Researcher: The target is a bacterial CoA-binding protein.

Target sequence: MKGIMESVQTIAVVGISRNPEKAARRVPAYLAAQGYEIIPVNPFVDEILGKKAKDSLKDLTDPVDMVLIFRPSEEAGQVAELAMTRDEHPVIWLQKEIRADQMAAIARGLGFTFVQDLCAYEIHKALPSG

Starting minibinder: QEDFVEELKRIFSDGRHQKLFEALLKRLIERAKARGDEEGEKELSSALEQLEKNPDKSENKEVYLEAFELIRKYMNQ

Predicted complex (target, then binder):
Amino acid sequence: MKGIMESVQTIAVVGISRNPEKAARRVPAYLAAQGYEIIPVNPFVDEILGKKAKDSLKDLTDPVDMVLIFRPSEEAGQVAELAMTRDEHPVIWLQKEIRADQMAAIARGLGFTFVQDLCAYEIHKALPSG
Amino acid sequence: QEDFVEELKRIFSDGRHQKLFEALLKRLIERAKARGDEEGEKELSSALEQLEKNPDKSENKEVYLEAFELIRKYMNQ
Repeated sequence: MKGIMESVQTIAVVGISRNPEKAARRVPAYLAAQGYEIIPVNPFVDEILGKKAKDSLKDLTDPVDMVLIFRPSEEAGQVAELAMTRDEHPVIWLQKEIRADQMAAIARGLGFTFVQDLCAYEIHKALPSG
Repeated sequence: QEDFVEELKRIFSDGRHQKLFEALLKRLIERAKARGDEEGEKELSSALEQLEKNPDKSENKEVYLEAFELIRKYMNQ
């Protein structure tokens, strides 16, 4: 079990949703309730979780510890690529059922922490017993 | 067994990640300048130049592998 969730505080959530039936709404809401600072990123959302959403990762001027990605697999690699250009070298996390295997190989080889196809909620919920 | 180098060679054969490597090299060049690392600046700049000048994507593997190794080296500084 990775201690990633114990080491991060500020999480940019790319592809966050307003739909309460989607993991892209429920997982960020869970993490916010656990005390993480959630920075919502979605050009089609004005405000969520009491915060104004950013249109893109490019609009974030402050460092983040993790970029959590809820975009389809065919788009997730580009989002991960953009996250990798950030100066703070954030953890890159592709949510459950989202994969970018080529980007995972590149990112891990360069020394990034790269997680894919895992639910951040499920991983966080399992941590206390470790 | 995970053969990282062979997987990277396959990935780099199509040149898809050139813009990422260019962006990382440019940032590492600026970091090297800021700390006065003239050797690092020269190495990183040479790798960037080789990426920008390569006219044949199918023969780019060694150029990308060299850039990859330099990025890995300097990201830990």

All structures and effects on binding here are computed predictions, not laboratory measurements.

Do F4D, I11E and R31D together make a better or a worse binder? In binder helix 1, F4 grazes target A105 and G109, and I11 rests against target Q102 and I106. R31, in helix 2, forms a salt bridge with target D87 and hydrogen-bonds to its backbone.

Modeller: A worse one, by prediction, so the starting design remains the incumbent. The variant has no reliable placement on the target. Acidic side chains may be unwelcome beside the target's nonpolar I106 and acidic D87, but no single change can be blamed.

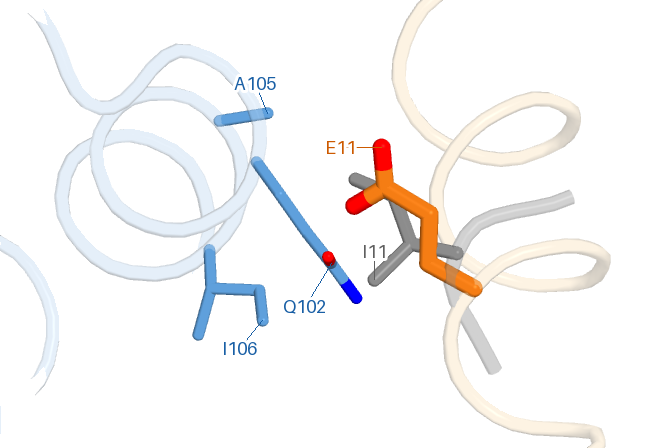
Binder change I11E near target Q102, A105 and I106, with the old side chain gray, the new one orange and target residues blue. Throughout, dashed lines are the polar contacts of just the one model drawn; the description keeps to bonds found in a majority of the models.

Researcher: Is binding enhanced by R27L? In binder helix 2, R27 lies against target D87, pairs with its charge, and hydrogen-bonds to target H89 and the R86 backbone.

Modeller: No, predicted binding is diminished, and the binder's placement is uncertain. Leucine offers neither charge nor side-chain hydrogen bonds, which this polar target loop probably needs. R27 stays.

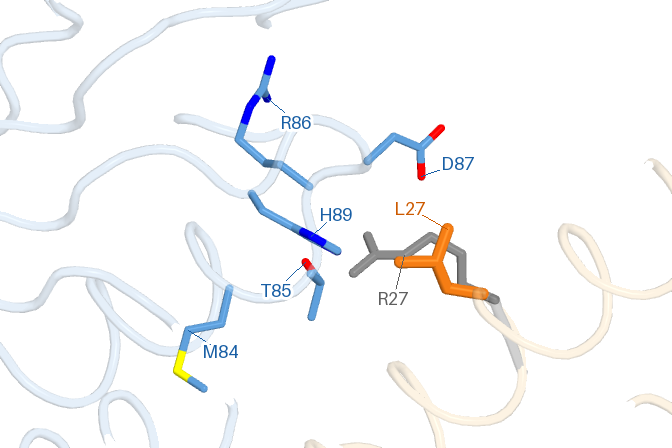
Binder change R27L near target T85, R86, D87 and H89.

Researcher: If we make F21L, do we lose affinity? F21, in binder helix 2, touches target I106.

Modeller: Yes, predicted affinity falls, so F21 stays. No dependable bound arrangement emerges. Leucine is also nonpolar, so the ring's size or shape may be what matters.

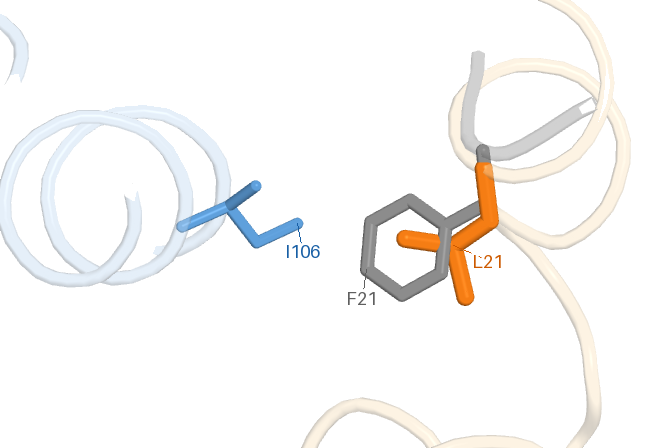
Binder change F21L near target I106.

Researcher: Should I71Y go into the affinity-maturation round? I71, in binder helix 4, sits against target L110.

Modeller: No; it seems to undermine predicted binding severely, and the new contacts cannot be trusted. A bulky ring with a polar tip may fit poorly where isoleucine meets the target's leucine.

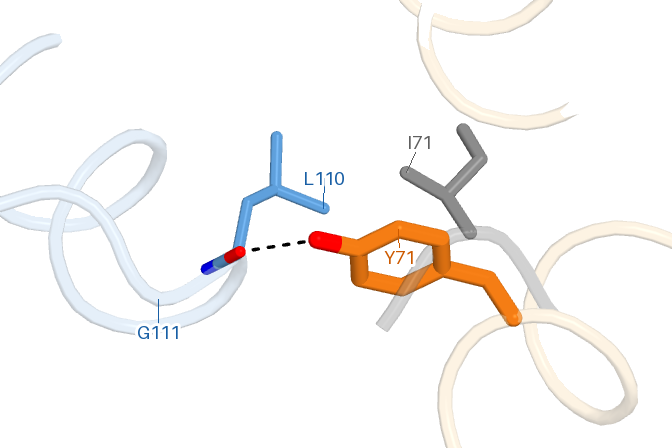
Binder change I71Y near target L110 and G111.

Researcher: Does R72L make a better or a worse binder? R72, in binder helix 4, hydrogen-bonds to the backbone of target G109.

Modeller: A far worse one in the prediction, with no convincing docked position, so R72 stays. Backbone carbonyls near the end of a helix often have room for a hydrogen-bond donor, and leucine's inability to supply one may explain the loss.

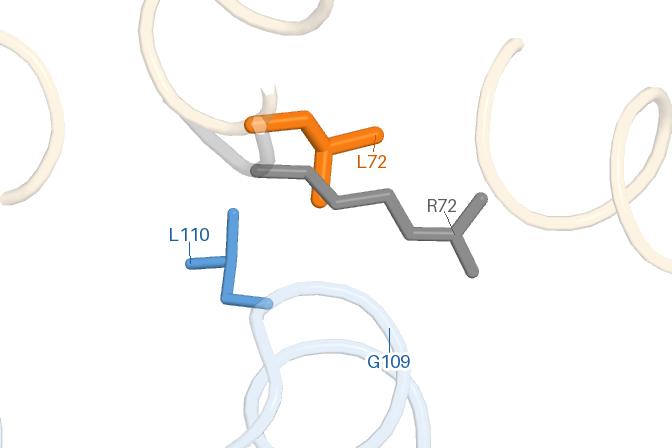
Binder change R72L near target G109 and L110.

Researcher: Is binding enhanced by H17Y? H17, in a binder loop, hydrogen-bonds to target E81 and touches target I106.

Modeller: Yes, predicted binding is enhanced, and this variant becomes the incumbent. Y17 hydrogen-bonds to target Q102 instead and lies against target M103 and I106. Tyrosine probably suits this helix by covering more nonpolar surface while still offering a polar group.

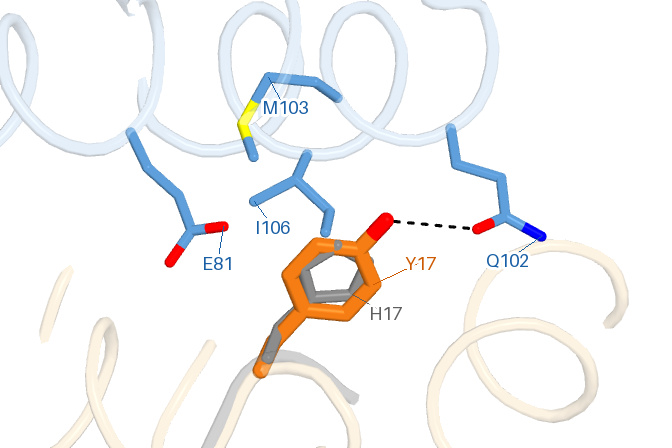
Binder change H17Y near target E81, Q102, M103 and I106.

Researcher: If we make Y17L, replacing that binder tyrosine at target Q102, M103 and I106, do we lose affinity?

Modeller: Yes, computed affinity falls sharply, so Y17 stays. The complex is too uncertain to read contacts from. Nonpolar character alone seems insufficient here: leucine lacks the ring and hydrogen-bonding group that histidine and tyrosine both have.

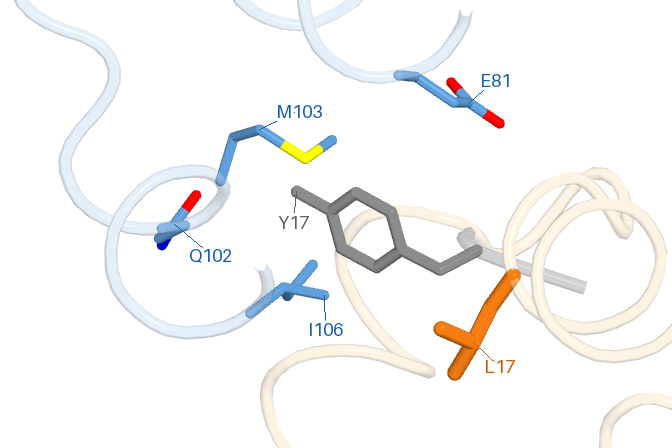
Binder change Y17L near target E81, Q102, M103 and I106.

Researcher: Should R27K go into the maturation round? In the incumbent, R27 hydrogen-bonds to target H89 and the T85 and R86 backbones, and forms a salt bridge with target D87.

Modeller: Yes; it seems to boost predicted binding and joins H17Y in the incumbent. K27 retains only the bond to the target's R86 backbone, while binder L24 now meets target T85. The smaller side chain may let the helix settle differently while keeping a positive charge near the loop, though the contacts alone do not explain the gain.

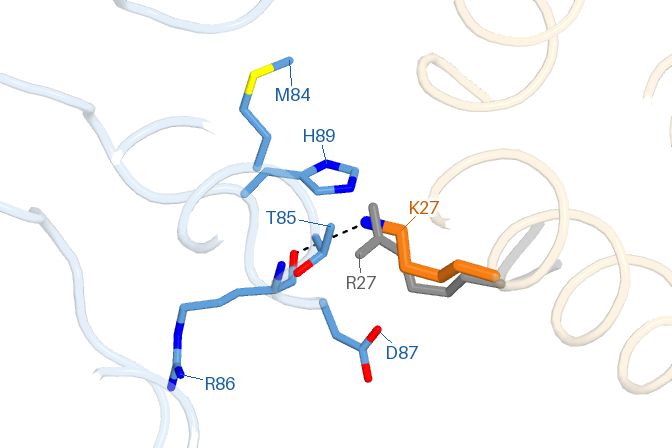
Binder change R27K near target T85, R86, D87 and H89.

Researcher: Is the binder better or worse with R16T, I71L and N76V? Its loop residue R16 hydrogen-bonds to target Q102. In helix 4, I71 rests on target L110, which N76 just brushes.

Modeller: Worse, as modelled, so the incumbent stands. T16 and V76 have no consistent target contact, and L71 only skims L110. Binder K27 gains a salt bridge with target D87 and binder M75 reaches L110, but apparently not enough to compensate. The changes' separate effects are unknown.

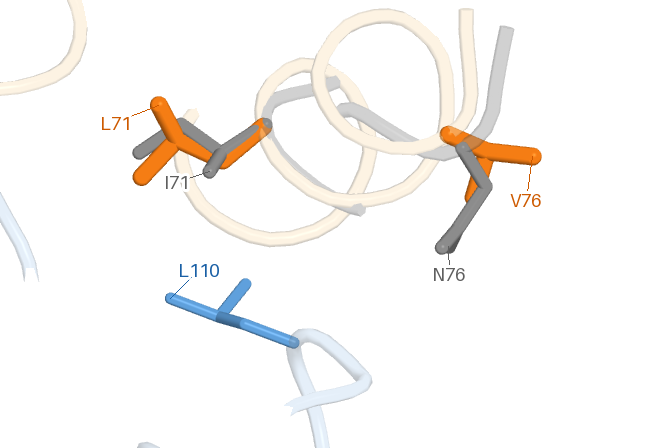
Binder changes I71L and N76V near target L110.

Researcher: Does K61G enhance binding? K61, in binder helix 4, makes no sustained contact with the target.

Modeller: No, predicted binding is essentially unaltered, and the incumbent stands. The salt bridge from binder K27 to target D87 appears again, but G61 engages the target no more than lysine does, which probably explains the lack of effect.

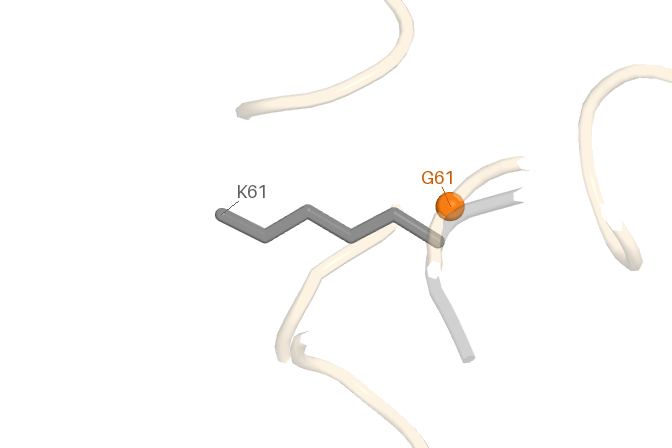
Binder change K61G, with no target residue close enough to be drawn.

Researcher: If we combine Y17W, F21I and F68M, do we lose affinity? Binder Y17 engages target Q102, M103 and I106, and binder F21 also meets I106. F68, in binder helix 4, covers target I106, G109 and L110.

Modeller: Yes, predicted affinity falls steeply, and none is kept. The variant finds no trustworthy position. Reshaping these aromatic residues together may spoil the fit around target I106, but their individual shares are unresolved.

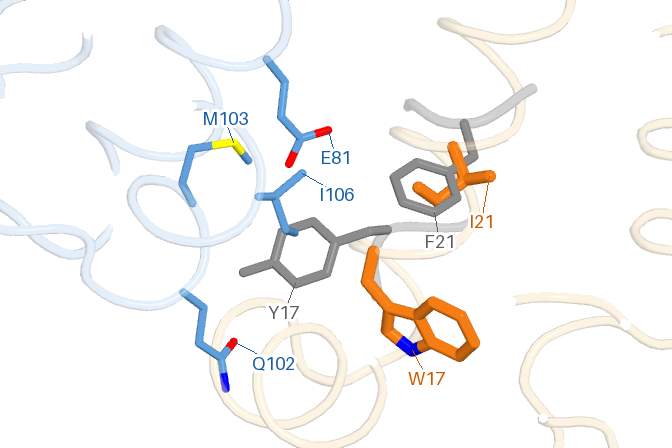
Binder changes Y17W and F21I, laid onto the earlier design's pose, near target E81, Q102, M103 and I106.

Researcher: Should I71F go into the maturation round, replacing the binder isoleucine against target L110?

Modeller: No; it seems to undermine modelled binding badly. F71 touches target L110 and F112, binder M75 reaches target G111, and binder K27 pairs with target D87, but binder R16 loses its hydrogen bond to target Q102. Taken with I71Y, this suggests that a ring here is too bulky, with or without a hydroxyl.

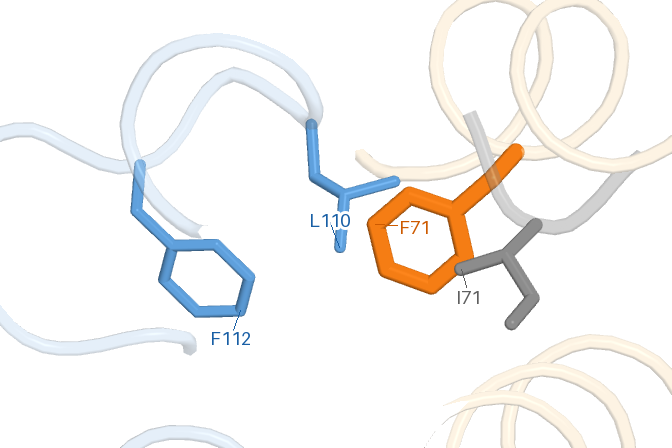
Binder change I71F near target L110 and F112.

Researcher: Does F21W, enlarging the binder ring beside target I106, make a better or a worse binder?

Modeller: A much worse one, by prediction, so F21 stays. W21 still touches I106, so the contacts do not explain it. Since leucine also fares worse, the space may be matched to phenylalanine.

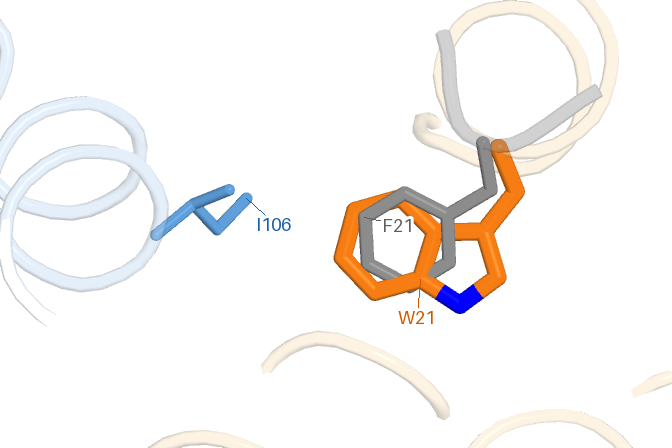
Binder change F21W near target I106.

Researcher: Is binding enhanced by I11W? I11, in binder helix 1, leans on target Q102 and I106.

Modeller: No, predicted binding is greatly diminished, and I11 stays. W11 keeps those partners and adds target A105, but binder Y17 no longer nestles against Q102, and binder L24 leaves target T85. The large ring may push other parts of the interface out of place.

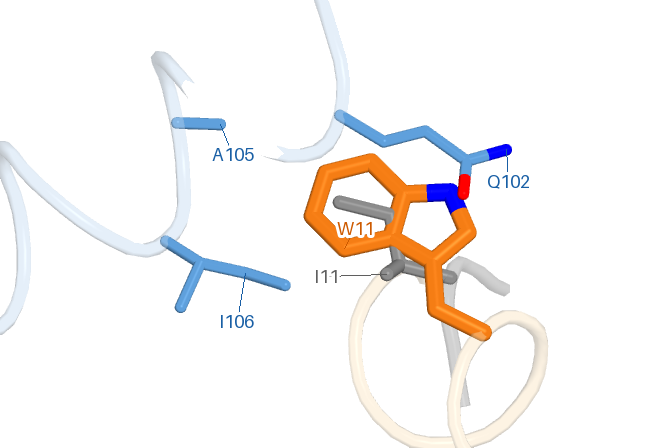
Binder change I11W near target Q102, A105 and I106.

Researcher: If we make F4E, L8Y and K61G, do we lose affinity? In binder helix 1, F4 now rests on target G109, while L8 has no lasting target contact. Nor does K61 in helix 4.

Modeller: No, we are predicted to gain it, and all three enter the incumbent. Y8 lies against target A105 and hydrogen-bonds to its backbone, while E4 and G61 make no regular contact. Binder K27 pairs with target D87, and binder M75 gains contact with target L110 as binder R72 loses it. Tyrosine's longer reach is a plausible reason, and K61G alone looks neutral, but neither L8Y nor F4E is isolated.

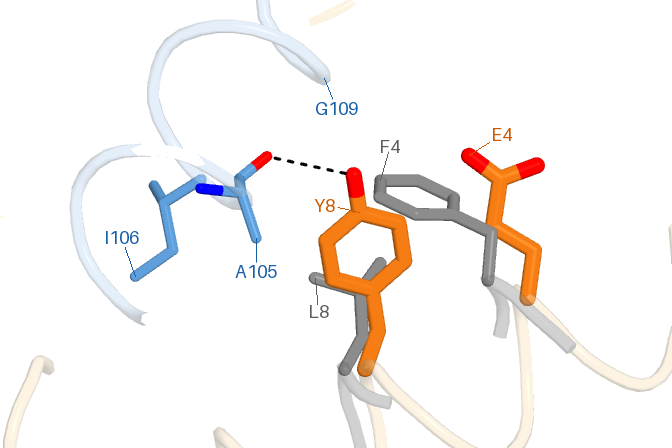
Binder changes L8Y and F4E near target A105, I106 and G109.

Researcher: Should E22I go into the maturation round? E22, in binder helix 2, has no persistent target contact.

Modeller: Yes; it seems to boost predicted binding, making this variant the incumbent. I22 does not engage the target either, so contacts offer no explanation. An effect on the binder's own packing or charge is possible.

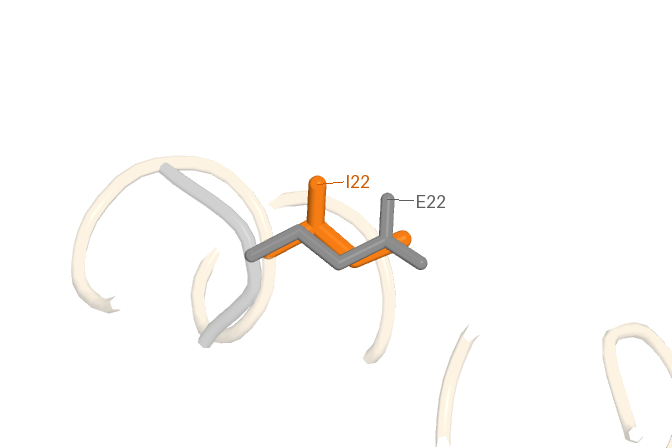
Binder change E22I, with no target residue close enough to be drawn.

Researcher: Which design is best overall?

Modeller: This incumbent, carrying F4E, L8Y, H17Y, E22I, R27K and K61G. It is predicted to bind far better than the starting design, with a confidently modelled interface.

Final sequence: QEDEVEEYKRIFSDGRYQKLFIALLKKLIERAKARGDEEGEKELSSALEQLEKNPDKSENGEVYLEAFELIRKYMNQ

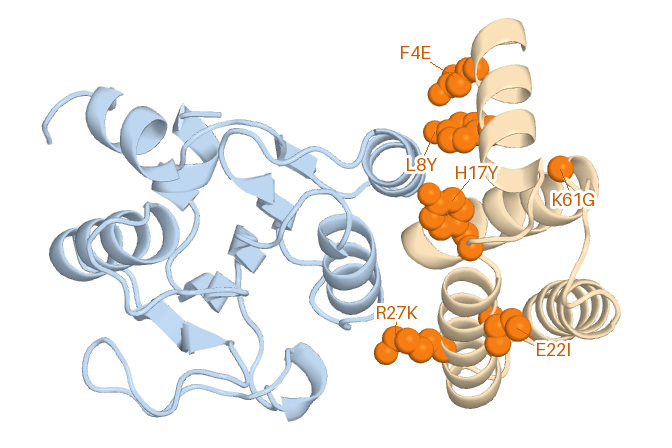
The whole final complex, with the target pale blue, the binder pale orange and side chains that differ from the start as orange spheres.

Researcher: What does this target want from a binder?

Modeller: The predictions favor closely fitted nonpolar side chains along the target helix from Q102 to L110. Binder I11, F12 and F68 gather around target I106, while binder F68, I71 and M75 cover target L110. Nearby, binder L20 and L24 meet target M84 and T85, respectively. Phenylalanine is preferred at binder position 21, although it is not among the final design's main contacts.

Around that patch, they favor hydrogen-bond donors: binder Y17 and R16 toward target Q102, binder R72 toward the target's G109 backbone, and binder Y8 toward its A105 backbone. Support for R16 and Y8 comes only from combined changes. Facing the target's D87 loop, binder position 27 does best with a positive side chain, lysine ahead of arginine.

They disfavor leucine at binder positions 17, 21, 27 and 72, tryptophan at 11 or 21, and phenylalanine or tyrosine at 71. A larger side chain can touch more of this target and still lower predicted affinity.